Side-chain replacements in a nanobody designed against SepF

The target was the cell division protein SepF from Acholeplasmataceae.

Target sequence: MGFFSKSKQQTTRELPNYQKESITNSFERIIFEHITTDEDEYIMTLAQELLSGNPLVLNFEEQSPDSANKIMAFLSGVIFAVEGQIVQISQKVFLFAREQDFKDGTLKQFIDEYKE

Starting nanobody, numbered sequentially along the chain: QVQLQESGGGLVQAGGSLRLSCAASGTISRITVMGWYRQAPGKEREFVAAIASDGSTLYADSVKGRFTISRDNAKNTVYLQMNSLKPEDTAVYYCAVLTYDPELGAFIIYWGQGTQVTVSS

In silico complex, binder last:
Amino acid sequence: MGFFSKSKQQTTRELPNYQKESITNSFERIIFEHITTDEDEYIMTLAQELLSGNPLVLNFEEQSPDSANKIMAFLSGVIFAVEGQIVQISQKVFLFAREQDFKDGTLKQFIDEYKE
Amino acid sequence: QVQLQESGGGLVQAGGSLRLSCAASGTISRITVMGWYRQAPGKEREFVAAIASDGSTLYADSVKGRFTISRDNAKNTVYLQMNSLKPEDTAVYYCAVLTYDPELGAFIIYWGQGTQVTVSS
């Protein structure tokens, strides 16, 4: 089962110096978290990861509705701020990503394969 | 599904104030966030402020302390009070909402048509 239909870029730009750097795709940066707390510091850490270009896949299976709603409300504001989306990939599992992180197609491919 | 009606834009002198309004109608029960973006000529659209259904707020750093977002839940209306306006605040201001689209299984942003704010020096 593949996460990509084809490579992210058809042409490669090599850095000229002693070290080649590769551009990581958005799927490779996903942070998968099974949520166990709704403490404010933890929620801020999730927001910081999202803003840094690390999509989140959050599993709320073990959270009360009130706790899940608290986290969802805060992260929804952050998603609004970055023109992102929140995709429900199963009943208690949600993907959060910035608009620009959807552009390489790897998150859409992950979402489609997850829902199969 | 959601209609957004913006008002309150116009021309104002630097240091002045304006208050923008945006009323939402339609499928408003699926809205989780209301807020504002702006776009100056030749620039990318940028986030200004947001307010979630629980009243929590978020601001862009460039407007903190000068702009205040608020919400009237009974009227489904979001407001942006803009004080101490600067020429760099000149832009088209867009009302926007984050709302659930059941066809997509996702919360996505839905946009208003925009209102012009011009701050002269």

Nothing was measured: every structure and outcome below is a computational prediction.

1. A96D+V97L+L98I+Y100L was predicted to be severely damaging. In the starting CDR3, Ala96 rested against target Phe80 and Leu98 against target Ser76 and Ile79, while Val97 and Tyr100 made only marginal contact. The variant could not be placed reliably. A carboxylate beside a phenyl ring was a plausible cause, although the replacements were not tested separately.

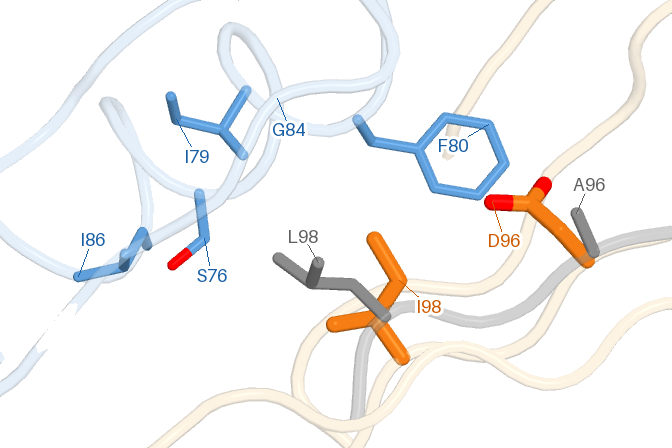
L98I and A96D overlaid on the starting pose near target Ser76, Ile79 and Phe80, with old side chains gray, new ones orange and target residues blue. The close-ups each come from a single predicted structure, whose polar contacts are dashed; some don't hold up in repeat predictions, and the text doesn't count them.

2. T32L+A52T was predicted to bind better and became the working design. In CDR1, Thr32 had only grazed target Ser76, whereas Leu32 lay firmly against it. In CDR2, Thr52 extended a faint contact with target Ala73 to Ser76 and Gly77. Both larger side chains may have filled space over these small helical residues.

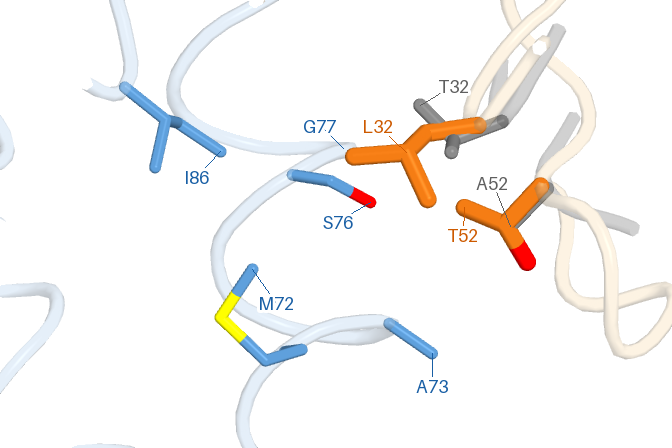
T32L and A52T beside target Ala73, Ser76 and Gly77.

3. A large predicted loss followed T52Y+L98E+A106I+I109D, which yielded no dependable complex. Nanobody Leu98 had covered target Ser76 and Ile79, and Ile109 had met target Phe80 and Glu83. The new acids probably suited these partly nonpolar sites poorly, and Asp109 may also have repelled Glu83. Added bulk at 52 and 106 could have contributed.

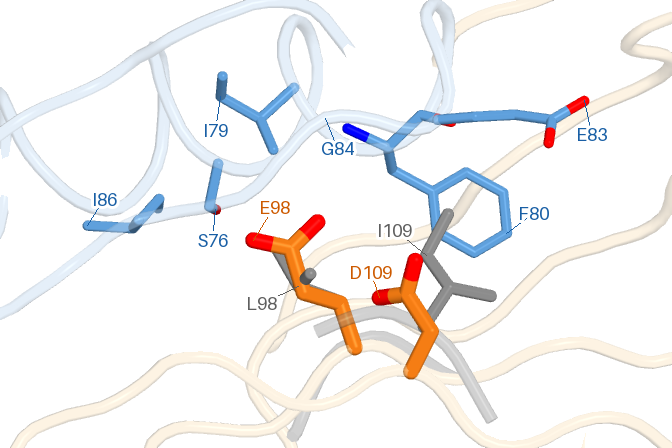
L98E and I109D overlaid on the earlier pose near target Ile79, Phe80 and Glu83.

4. V33Y+L58E+I108T+I109R was much less likely to bind, by the model. Nanobody Val33 and Ile109 had both touched target Phe80, Ile108 had lain along target Gln85, and Leu58 had skimmed target Gly77 and Ala81. The new arrangement was uncertain. Arginine might have paired with target Glu83, but crowding and lost nonpolar contact around Phe80 may have outweighed any attraction.

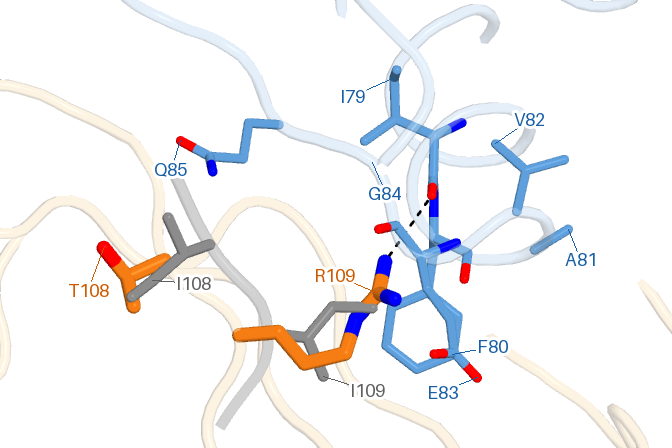
I109R and I108T with target Phe80, Glu83 and Gln85.

5. L32V+V97T was predicted to be tolerated, with no clear change, and was not retained. The shorter Val32 reached target Ser76 only weakly, and Thr97 brushed target Phe80 as valine had. Close contact at nanobody position 32 therefore seemed dispensable.

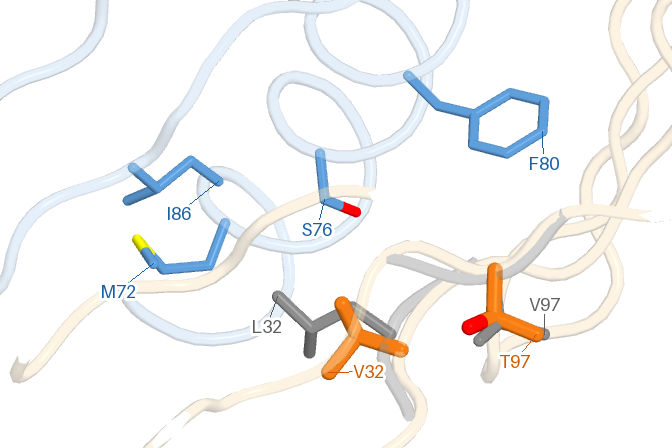
L32V and V97T near target Ser76 and Phe80.

6. V97I+I108R was expected to hurt considerably. Ile97 kept the slight contact of valine with target Phe80, but Arg108 found no stable partner where isoleucine had rested on target Gln85. This pointed to nanobody position 108, where a compact, branched side chain may fit the target strand better than a flexible, charged one.

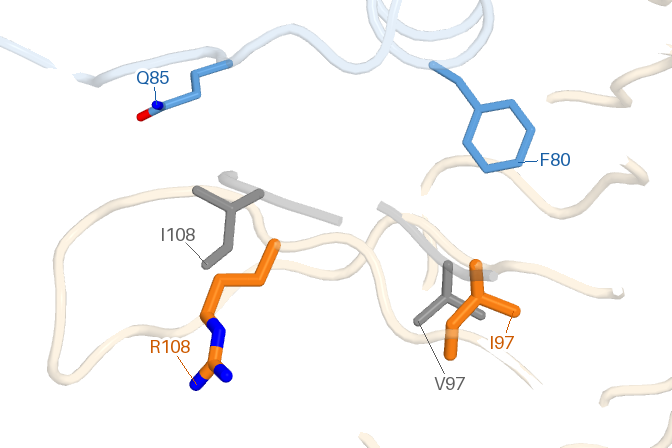
V97I and I108R with target Phe80 and Gln85.

7. G35D+Y100G+G105H+F107W was predicted to bind far worse, and its position on the target was unresolved. Nanobody Gly105 and Phe107 had formed backbone hydrogen bonds with target Gln88 and Ile86, respectively, pairing CDR3 with a strand. Larger residues there, or a flexible glycine at 100, could have disturbed that pairing. Asp35 also put a charge where glycine had just reached target Phe80.

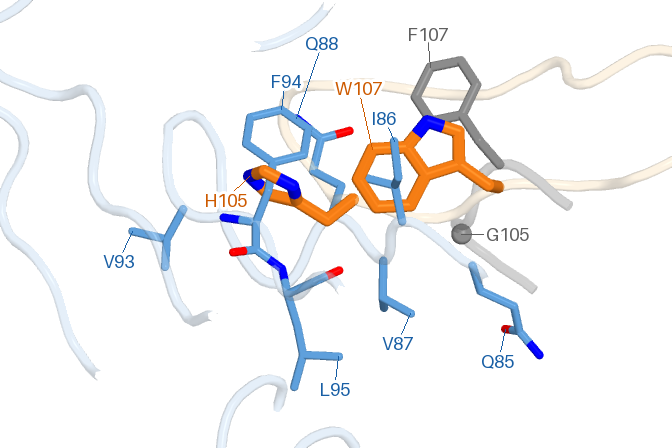
F107W and G105H overlaid on the earlier pose beside target Ile86, Val87 and Gln88.

8. For G35R+Y100F+F107E+I109V, the predicted loss was large. No reliable complex emerged, so the cause could only be inferred. Arg35 introduced bulk and charge beside target Phe80, while Glu107 removed the ring that had covered target Ile86. Val109 shortened a side chain touching target Phe80 and Glu83, and Phe100 removed a hydroxyl from a residue near target Gln88.

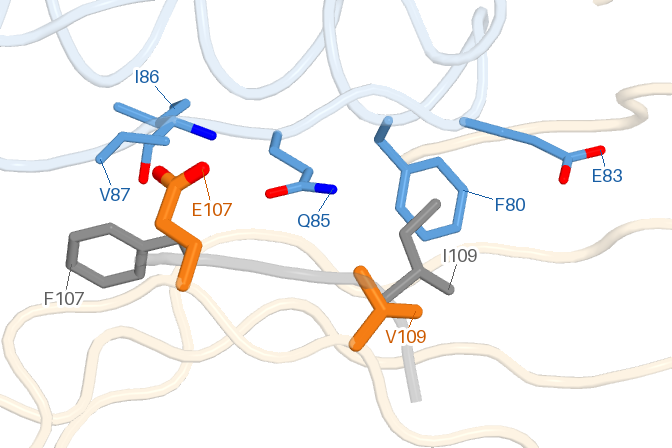
F107E and I109V overlaid on the earlier pose near target Phe80, Glu83 and Ile86.

9. S53F+Y100W+F107Y+I108V was predicted to be advantageous and was carried forward as the working design. Ser53 in CDR2 had lacked a lasting contact, but Phe53 spread across target Asn69, Met72 and Ala73. Trp100 settled against target Gln88, which tyrosine had scarcely reached. Tyr107 preserved the backbone bond and side-chain contact with target Ile86, and Val108 stayed on target Gln85. The broader aromatic coverage offered a likely explanation, though no replacement could be credited alone.

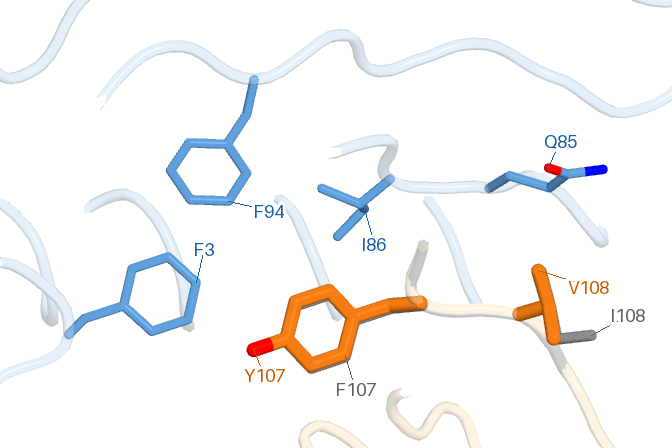
F107Y and I108V beside target Gln85, Ile86 and Phe94.

10. A106M+Y107F was expected to hurt. Met106 reached target Gln85 as well as Val87, which alanine had already touched, and Phe107 kept the interactions of tyrosine with target Ile86. However, nanobody Gly105 lost its backbone hydrogen bond to target Gln88, which instead bonded to nanobody Arg30. The added contacts apparently did not compensate for weaker strand pairing.

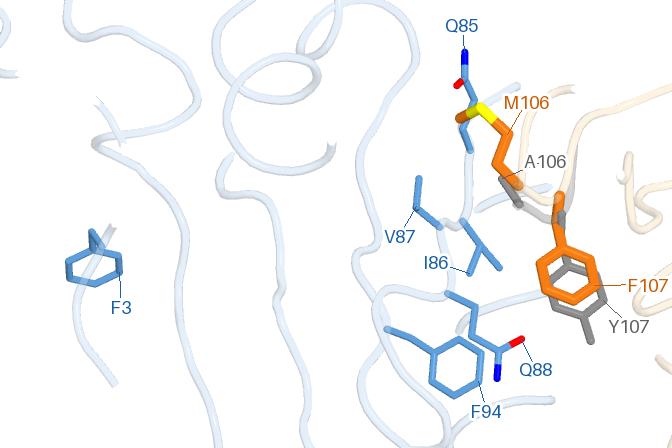
Y107F and A106M along target Gln85, Ile86, Val87 and Gln88.

11. The model made L58V+Y107K much less likely to bind. Val58 lost the light contact of leucine with target Gly77 and Ala81, while Lys107 retained both the backbone bond and the side-chain contact with target Ile86. These small differences did not explain the size of the loss, although lysine may cover isoleucine less well than a ring does.

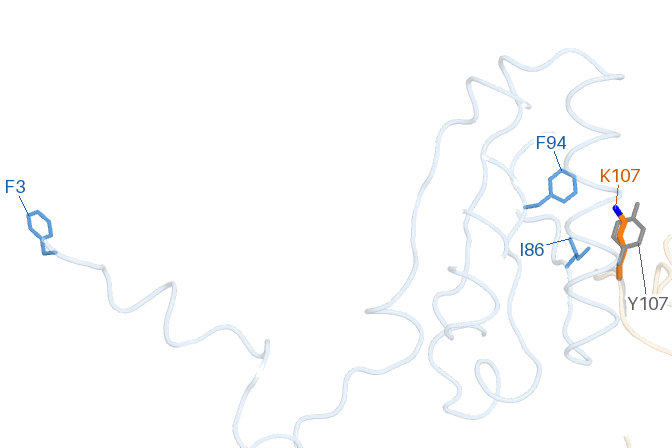
Y107K with target Phe3, Ile86 and Phe94.

12. L98V+A106S+Y107P+I109V was predicted to be highly damaging and gave no trustworthy binding geometry. Proline lacks an amide hydrogen, so Pro107 probably compromised the backbone pairing of tyrosine with target Ile86. The valines also shortened side chains that had reached target Ile79 and Phe80, and Ser106 placed a hydroxyl where alanine had met target Val87.

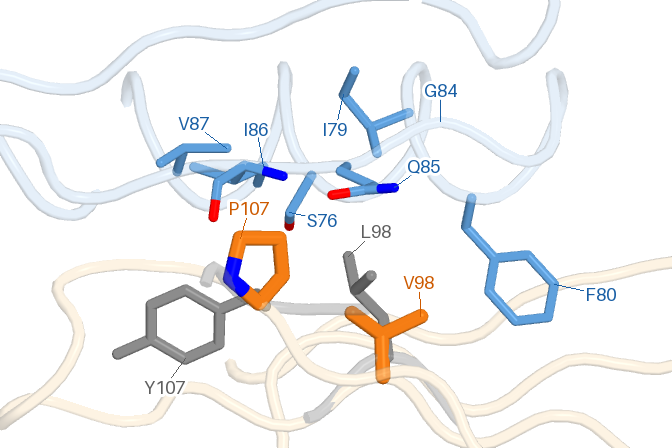
Y107P and L98V overlaid on the earlier pose near target Ser76, Ile79 and Ile86.

13. A50K+W100F brought a large predicted loss. Lys50 kept the contact of alanine with target Phe80, and both touched target Gly77 and hydrogen-bonded to its backbone. Yet in the nanobody framework, Phe47 lost contact with target Phe80, and Tyr37 lost its bond to the target Ala81 backbone and its contact with target Glu83. The long lysine may have wedged these surfaces apart. Phe100 also only grazed target Gln88, where tryptophan had sat closely.

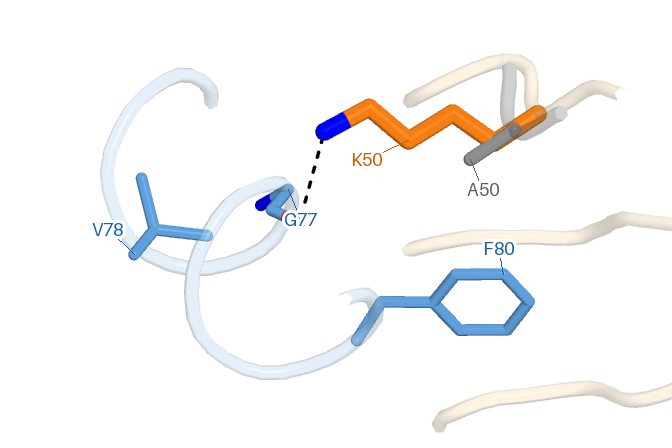
A50K beside target Gly77, Val78 and Phe80.

14. R30E+L32P left predicted binding essentially unchanged and was not kept. Neither arginine nor glutamate at nanobody position 30 engaged the target steadily, and Pro32 touched target Ser76 more lightly than leucine. Nanobody Phe53 lost contact with target Asn69 and Met72, as did nanobody Asp54 with target Ala73, suggesting that this edge of the interface was forgiving.

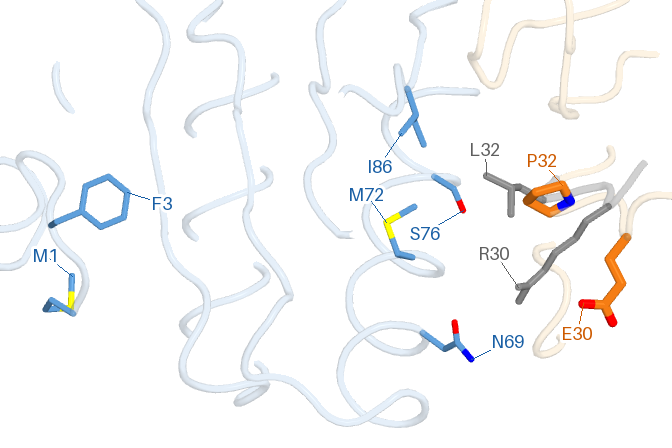
L32P and R30E with target Asn69, Met72 and Ser76.

15. With G35D+F53L+G105R+Y107F, predicted binding was far worse, and the model could not settle on a complex. Asp35 again brought charge close to target Phe80, and Arg105 replaced the glycine bonded to target Gln88. Either seemed a likelier cause than Leu53, which altered the forgiving contact around target Met72, or Phe107, which had paired with target Ile86 in earlier designs.

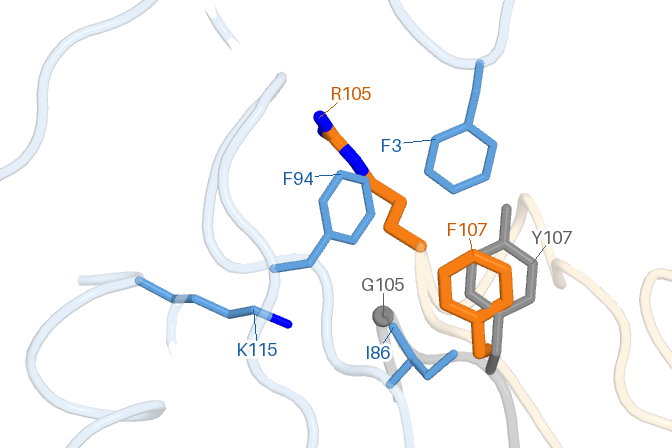
Y107F and G105R overlaid on the earlier pose with target Ile86, Phe94 and Lys115.

16. A96V+L98V was predicted to be severely damaging. Nanobody Ala96 had fitted against target Phe80, and Leu98 had spanned target Ser76 and Ile79. Although both replacements were nonpolar, the variant had no well-defined placement. Valine may have been too bulky at 96, too short at 98, or both, suggesting that shape mattered here as well as hydrophobicity.

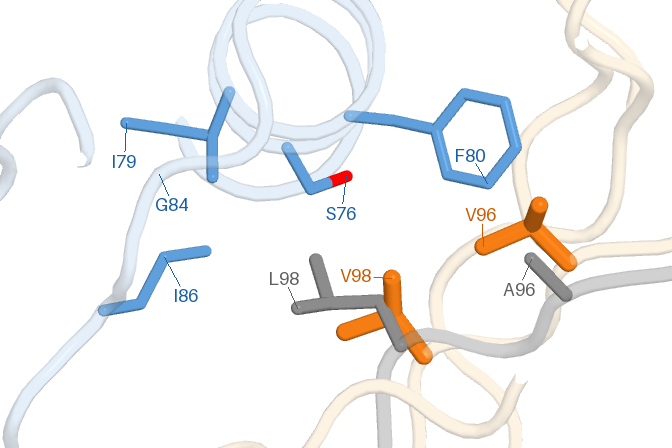
L98V and A96V overlaid on the earlier pose near target Ser76, Ile79 and Phe80.

The best design overall was variant 9, which carried T32L+A52T+S53F+Y100W+F107Y+I108V. It was predicted to bind far better than the starting nanobody, with a confidently modelled interface.

Its sequence was: QVQLQESGGGLVQAGGSLRLSCAASGTISRILVMGWYRQAPGKEREFVAAITFDGSTLYADSVKGRFTISRDNAKNTVYLQMNSLKPEDTAVYYCAVLTWDPELGAYVIYWGQGTQVTVSS

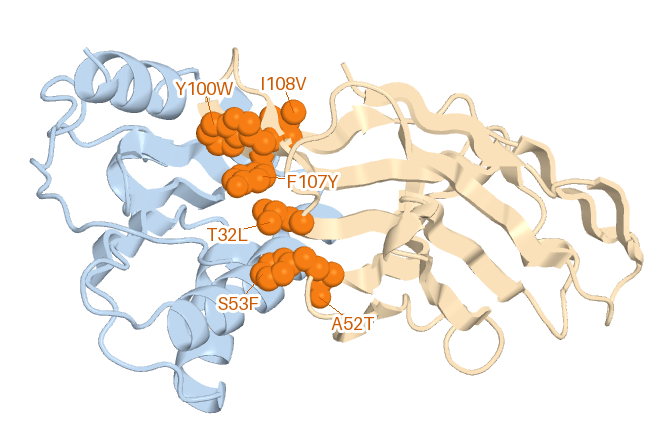
The whole final complex, with the target pale blue, the nanobody pale orange and side chains that differ from the start as orange spheres.

The predictions favored a close, largely nonpolar enclosure of target Phe80, formed by nanobody Val33, Tyr37, Phe47, Ala50, Ala96 and Ile109, with Leu98 covering target Ser76 and Ile79. Small residues at nanobody positions 35, 50 and 96 appeared to leave room for the ring. Polar anchors lay alongside it: nanobody Tyr37 bonded to the backbone of target Phe80 and Ala81, and nanobody Arg45 formed a salt bridge with target Glu83.

Along the target strand from Gln85 to Gln88, the predictions favored backbone pairing through nanobody residues 105 and 107. This went with glycine at 105, alanine at 106, tyrosine or phenylalanine at 107, and valine or isoleucine at 108. Leu32, Thr52, Phe53 and Trp100 in the nanobody accompanied predicted gains, although the edge near target Asn69 and Met72 tolerated looser contact.

The changes to avoid, inferred from combined replacements, were added charge or bulk around target Phe80, substitutes for nanobody Leu98, charge or proline in the paired stretch of CDR3, and new contacts made at the expense of existing backbone hydrogen bonds.